The binder covered a mostly helical surface on a glyoxalase from Lishizhenia. This surface was rich in lysine and arginine, with glutamates scattered among them and only a few nonpolar side chains. The starting design, a minibinder of 93 residues, lay against it with its first and third helices.

Target sequence: MTNDEHLLALRTFEADIKANKSEVEEFQHRVLRPVLKHLNEKLLALIAQETHFQLLLKKSLPAKEKELELRNFIKKNKHFKFTSIGLTCALFTTEEFEFYLAHKKDLDKRISQMVEERVVSQF

Starting binder sequence: SEQREFILQLEDRMDTAADMLQRKAAEIAAAPEQNEASQAALAQIVEDYNGLKGDFDELQAVAGNEDASEPLRSIDERLFELRLEIKALERSV

In silico complex, binder last:
Amino acid sequence: MTNDEHLLALRTFEADIKANKSEVEEFQHRVLRPVLKHLNEKLLALIAQETHFQLLLKKSLPAKEKELELRNFIKKNKHFKFTSIGLTCALFTTEEFEFYLAHKKDLDKRISQMVEERVVSQF
Amino acid sequence: SEQREFILQLEDRMDTAADMLQRKAAEIAAAPEQNEASQAALAQIVEDYNGLKGDFDELQAVAGNEDASEPLRSIDERLFELRLEIKALERSV
């Protein structure tokens, strides 16, 4: 089994790709979402081990204020952002990684936004 | 545009909620007799999600033609409350 075949076998979700989506939006649904679903527990564990994040979680705040503070913390955490992008890209097939490099600026932004949403929604 | 960015954020939030529901459904299915109350609560949350997803999809279809900021904020508030219900279900199991 090739390395790409092994990487594809990790994905338990297959996107329902609809017509009229751009190549980047199609990549988001076909590639990013299944990869991030596979990484879900590792992404949560990575941010949860940070002391400042733990202190933020313990604050007694209304739920909406807490969500806003979590989003702001994640947005400012460049180390977590780029580590998360690296973890995501490591699971791309060769062809997917070539596409990623061709659209890197847009996809880095998209991955960062999707990771933020995943973390905020589950804590 | 600002509205387009908000729609993309809502799409992510909807997708994440669906993933959370799928995970909870699998946990509840693994121990059905121990999770009867959670099964009923999950069924209600799934119905609520499907209704919300349907409303969001309808709104997306017209959003490029008109200002939809108020109904989109209503979708987001309903989705926020749904996420709280999903989280509460996880703690009760």

In helix 1, binder D12, D15 and D19 formed salt bridges along a basic stretch made up of target R110, R33 and R118, while binder T16 and M20 rested near target S121 and Q122. In helix 3, binder F80 lay across target A63, K64 and E67, and binder R83 paired with that same glutamate.

Every structure and outcome described here was computed, and none was measured. Each design was made from the best one so far, called the template, and was compared with it.

## Design 1: D15H

The D15H design was predicted to bind about as tightly as the starting template and was not kept. In helix 1, the aspartate had lain against target R33, forming a salt bridge and a hydrogen bond involving the backbone. Histidine, which is usually uncharged, kept only the packing. The salt bridge therefore seemed dispensable, perhaps because an exposed ion pair gains little over the same groups surrounded by water.

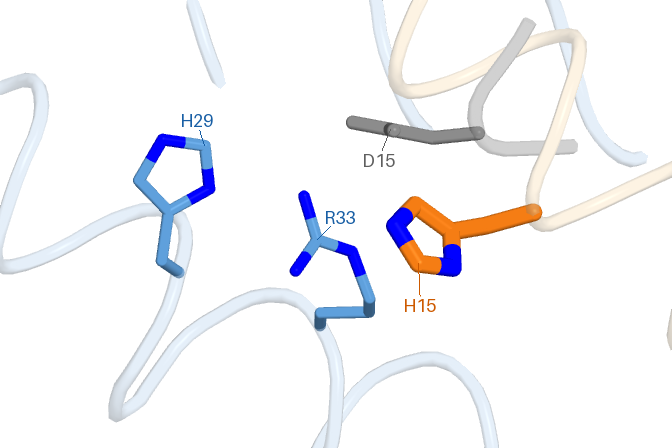
D15H is shown with target H29 and R33, with the old side chain in gray, the new one in orange and target residues in blue. Here and below, any dashes link polar atoms that lie close in one sampled model; only those that persist from model to model count as bonds in the text.

## Design 2: R13D

Reversing a charge in helix 1 with R13D left predicted binding essentially unchanged, and the template stayed. The arginine had paired with target E117 but also sat near the positive target R71. Aspartate still touched E117, though now as a like charge, and binder D12 gained a salt bridge to target R33. With both signs of charge nearby on the target, either side chain probably met a mixture of attraction and repulsion.

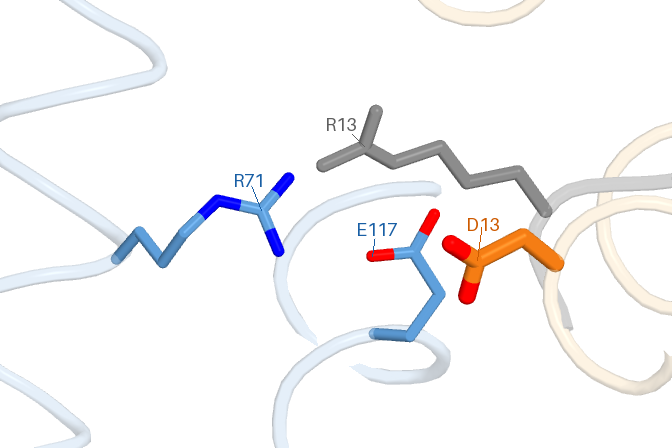
R13D is shown with target R71 and E117.

## Design 3: R4I/L84N

The double substitution R4I/L84N was predicted to bind much as the template did and was set aside. Isoleucine, near the start of helix 1, gave up the salt bridge to target E25. In helix 3, asparagine only grazed target A63, against which the leucine had rested. Binder F80 also lost contact with A63, and binder R83 lost its salt bridge to target E67. That these losses cost so little suggested that the main support lay elsewhere.

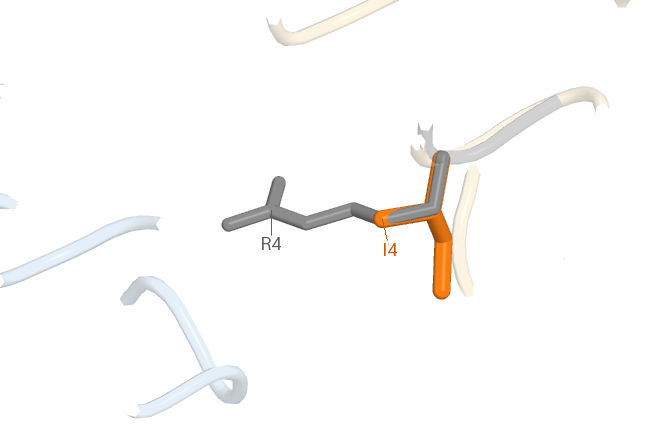
R4I is shown with the old binder superimposed on the new pose and no target residue near enough to draw.

## Design 4: L8K

With L8K, predicted binding was neither tighter nor weaker, so leucine was retained. This helix 1 residue had only brushed target R110, whereas the longer lysine lay against it. Meanwhile, the salt bridge between binder R4 and target E25 disappeared. Lysine can pack through its hydrocarbon stem, but any benefit may have been offset by that loss or by bringing a positive charge toward an arginine.

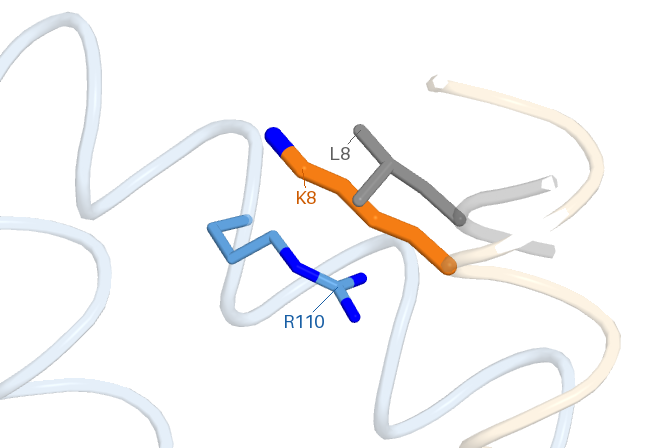
L8K is shown with target R110.

## Design 5: E5I

E5I made no appreciable difference to predicted binding and was not carried forward. The glutamate, early in helix 1, had made only glancing contact with target Q113, and isoleucine found no lasting partner. Farther along, binder D15 gained a salt bridge to target R118, while binder R23 came near the same positive charge. A nonpolar side chain evidently had little to cover here.

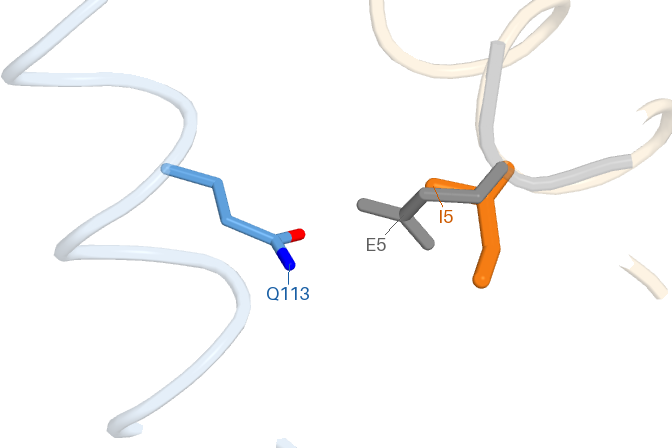
E5I is shown with target Q113.

## Design 6: Q60N

The Q60N design was predicted to bind more tightly and became the template. Position 60 lay in helix 2, and neither glutamine nor the shorter asparagine made a persistent contact with the target. The contacts did not explain the gain, although an indirect effect on the helical bundle was possible.

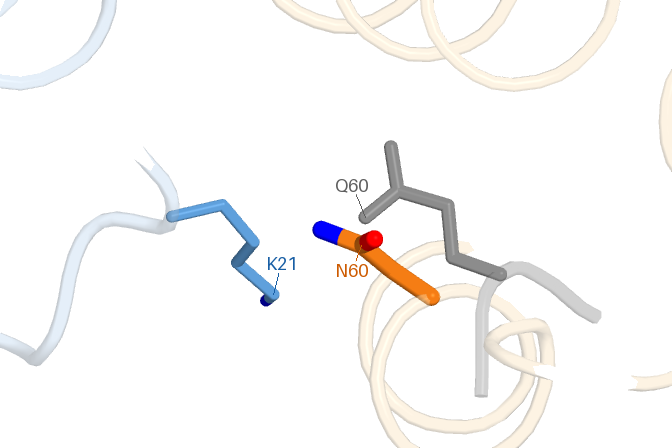
Q60N is shown with target K21.

## Design 7: T16V/K53Q

Together, T16V and K53Q gave a design predicted to bind more tightly than the Q60N template, and both were carried forward. In that template, binder T16 in helix 1 had lain against target R118 and S121, and valine kept the contact with R118. Position 53, in helix 2, had no stable target contact as either lysine or glutamine. Elsewhere, binder K87 lost a hydrogen bond to the backbone of target V120.

Valine has nearly the shape of threonine, with a methyl group in place of the hydroxyl. It may have suited the hydrocarbon portion of the target arginine while sparing the cost of removing water from a polar group. Because neither substitution was tested alone, however, the gain could not be assigned to either.

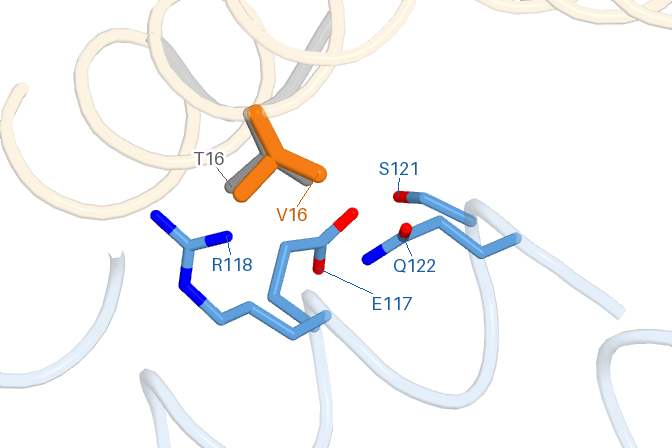
T16V is shown with target E117, R118, S121 and Q122.

## Design 8: L42M/R73E

Predicted binding held level with L42M/R73E, and neither substitution was adopted. Position 42 in helix 2 and position 73 in helix 3 had no lasting contact with the target before or after. The pair included a full charge reversal, which suggested that making the binder more negative away from the interface was not enough to help against this basic surface.

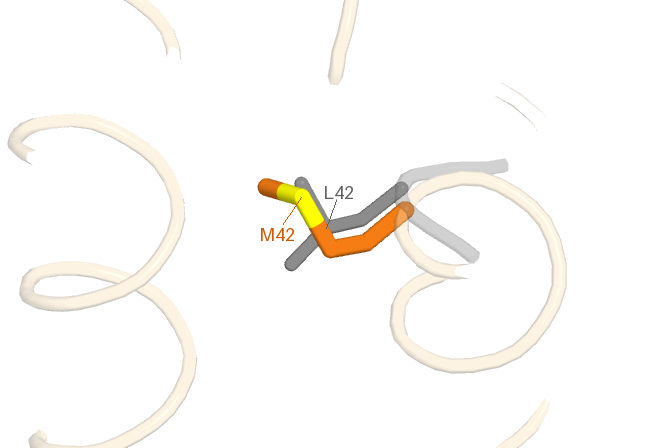
L42M is shown, with no target residue close enough to draw.

## Design 9: S74D

S74D was predicted to bind about as well as the template, which remained in place. Neither serine nor aspartate at this helix 3 position engaged the target. As in the preceding design, the added negative charge had no target partner.

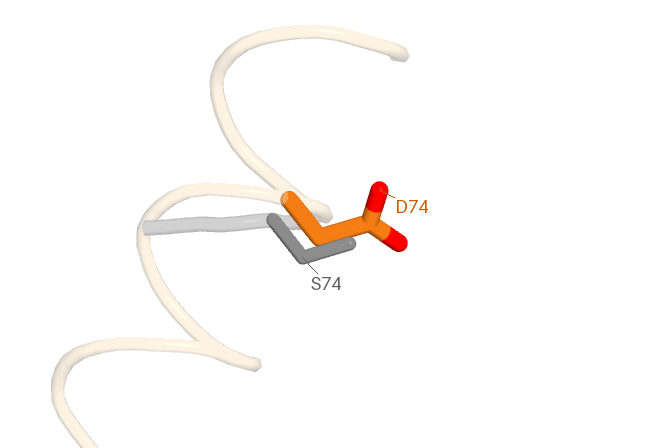
S74D is shown, with no target residue within drawing range.

## Design 10: E77D

Shortening a helix 3 side chain with E77D had no evident effect on predicted binding, and glutamate was kept. Both acids formed a salt bridge with target K64. Lysine is long and flexible, so it could probably follow a carboxylate held one methylene group closer to the binder backbone.

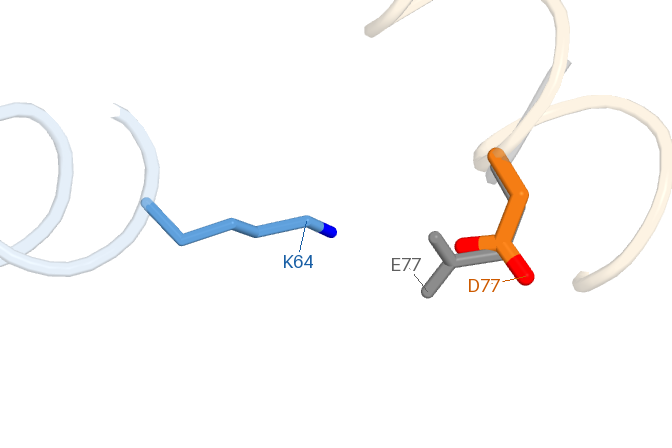
E77D is shown with target K64.

## Design 11: L52V/S74D

When S74D was combined with L52V, the design was predicted to bind on a par with the template and was dropped. Position 52 in helix 2 made no regular target contact with either side chain, and position 74 again made none. Binder R83 lost a salt bridge to target E117 with no apparent penalty.

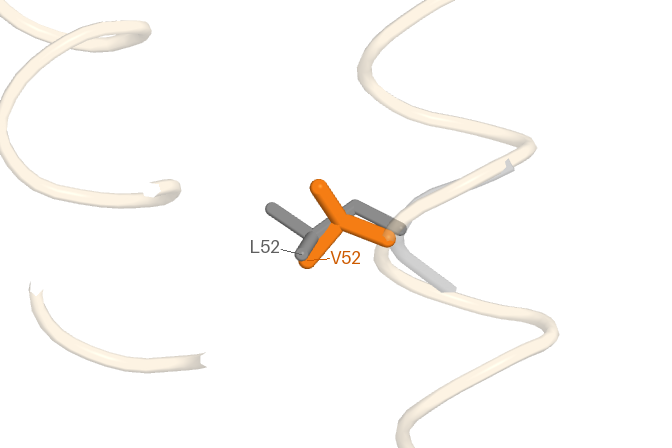
L52V is shown, with no target residue near enough to include.

## Design 12: K87Q

The K87Q substitution left predicted binding about where it was, and the template was unchanged. Near the end of helix 3, glutamine preserved the hydrogen bond that lysine had made to the backbone of target S121. A backbone carbonyl can accept a bond from an amide as well as from a charged amino group, which may explain the tolerance. Elsewhere, binder D15 gained a salt bridge to target K37, and binder R83 lost the one to target E117.

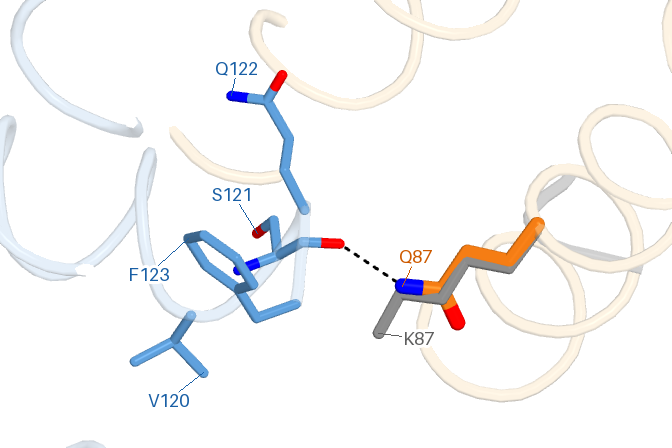
K87Q is shown with target V120, S121, Q122 and F123.

## Design 13: V16K/M20D

The V16K/M20D design was predicted to bind far more weakly and was rejected. These positions lay one turn apart in helix 1. Lysine still touched target R118, as valine had, and also reached target Q122, but it placed a positive charge beside the arginine. The short aspartate scarcely reached target S121 and Q122, which the methionine had covered.

The binder shifted on the target. Binder D19 lost its packing against target K37 and its salt bridges to K37 and R118, although binder K87 regained the hydrogen bond to the backbone of target V120. Charge repulsion, lost packing and the cost of stripping water from charged groups could all have contributed. The share due to each substitution remained unknown.

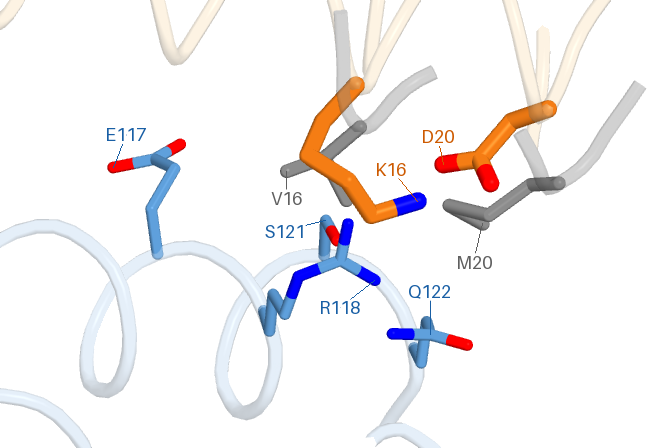
V16K and M20D are shown with target E117, R118, S121 and Q122.

## Design 14: D15F

With D15F, the binder was predicted to bind about as tightly as before, and aspartate stayed in the template. Phenylalanine gave up the salt bridge to target R33 but continued to lie against that residue, just as histidine had. Aromatic rings can associate favorably with the flat, charged end of arginine. The three residues tried here all touched R33, suggesting that contact mattered more than negative charge.

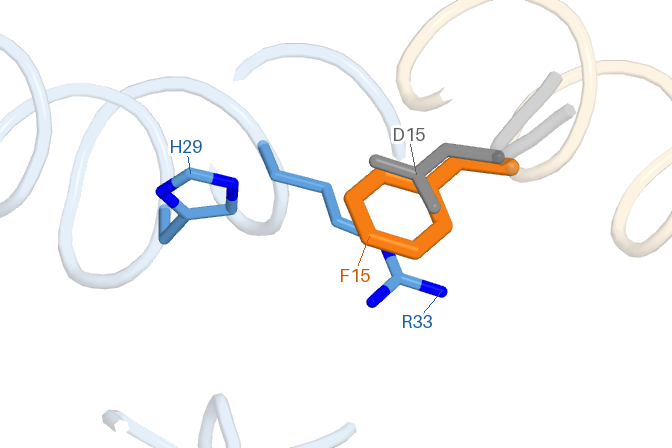
D15F is shown with target H29 and R33.

## Design 15: Q22R

Q22R was predicted to bind more tightly, and this design became the template. The glutamine in helix 1 had formed a hydrogen bond with target K37. Arginine lost that bond and put a like charge near the lysine, which would ordinarily be unfavorable. At the same time, however, binder D15 gained a salt bridge to K37.

The lysine may have been redirected toward a better partner. Yet the same salt bridge had appeared with K87Q without any gain, so it was at most a partial explanation.

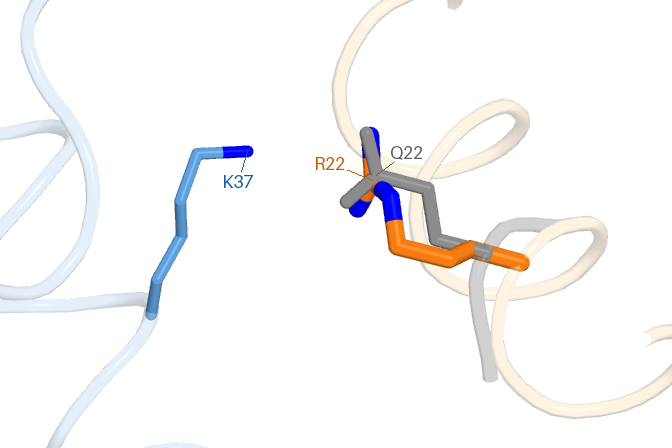
Q22R is shown with target K37.

## Design 16: E11A/L42M

The pair E11A/L42M was predicted to bind more weakly and was discarded. In helix 1, binder E11 had lain against target H29 and formed a hydrogen bond with it. Alanine could not make that side-chain bond and touched target R33 instead. Position 42 remained without a target partner.

Other contacts rearranged. Binder D15 lost its packing against target R33, and binder E5 approached the like-charged target E25. New contacts from binder L8 to target Q28 and from binder D19 to target N40 did not compensate, nor did the separation of binder R4 and R13 from positive target residues. Since L42M had been tolerated alongside R73E, E11A was the likelier cause, though it was never tested alone.

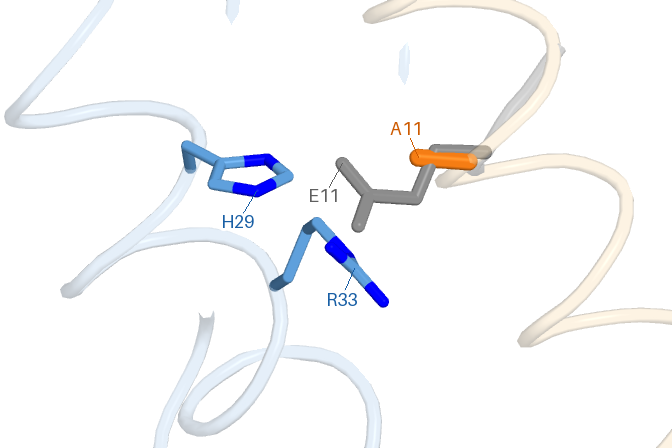
E11A is shown with target H29 and R33, with the old binder superimposed on the new pose.

## Design 17: N65G

N65G produced no clear change in predicted binding and was not retained. Neither asparagine nor glycine at this helix 2 position had a steady partner on the target. Glycine makes a backbone more flexible, but any such effect did not show in the outcome.

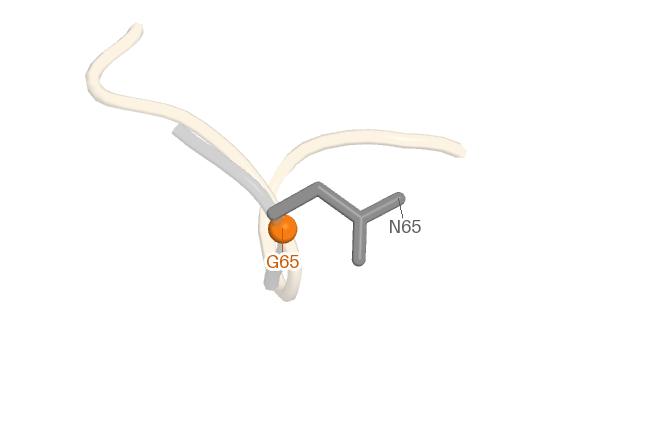
N65G is shown, with no target residue close enough to appear.

## What the predictions favored

The best design was design 15, which carried T16V/Q22R/K53Q/Q60N. It was predicted to bind far more tightly than the starting design, and its interface was modelled with confidence.

Final binder sequence: SEQREFILQLEDRMDVAADMLRRKAAEIAAAPEQNEASQAALAQIVEDYNGLQGDFDELNAVAGNEDASEPLRSIDERLFELRLEIKALERSV

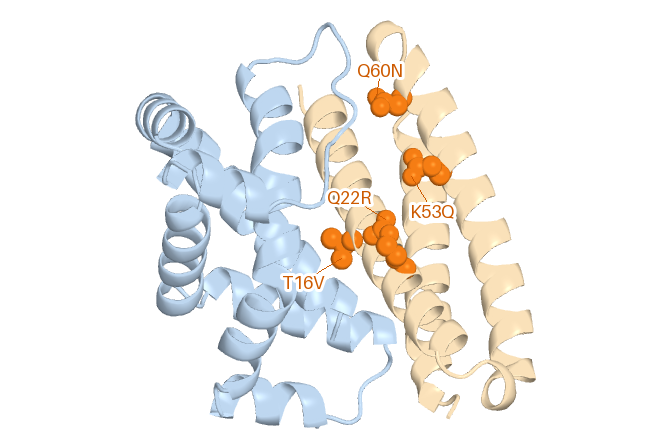
The whole final complex is shown with the target in pale blue, the binder in pale orange and the side chains that differ from the start as orange spheres.

The predictions pointed to the middle of helix 1 as the main support. They favored uncharged side chains able to pack at binder positions 16 and 20, where valine and methionine covered target R118, S121 and Q122. Around these, binder D19 paired with target K37 and R118, and binder R23 reached target E41 and Q122, although neither was varied. Position 11 appeared to need a side chain able to reach and hydrogen-bond to target H29, as glutamate did. Position 15 accepted an acid or an aromatic ring against target R33. Arginine was preferred to glutamine at position 22, and asparagine to glutamine at position 60, for reasons the contacts left unsettled.

Helix 3 supplied a second patch, with binder F80 across target A63, K64 and E67 and binder R83 paired with E67, both also untested. Either acid served at position 77 opposite target K64, and either lysine or glutamine served at position 87 as a donor to the target backbone. Extra negative charge without a target partner brought no benefit. The changes that the predictions argued against were introducing charges at positions 16 and 20 together and, less certainly, trimming away the side chain that held target H29.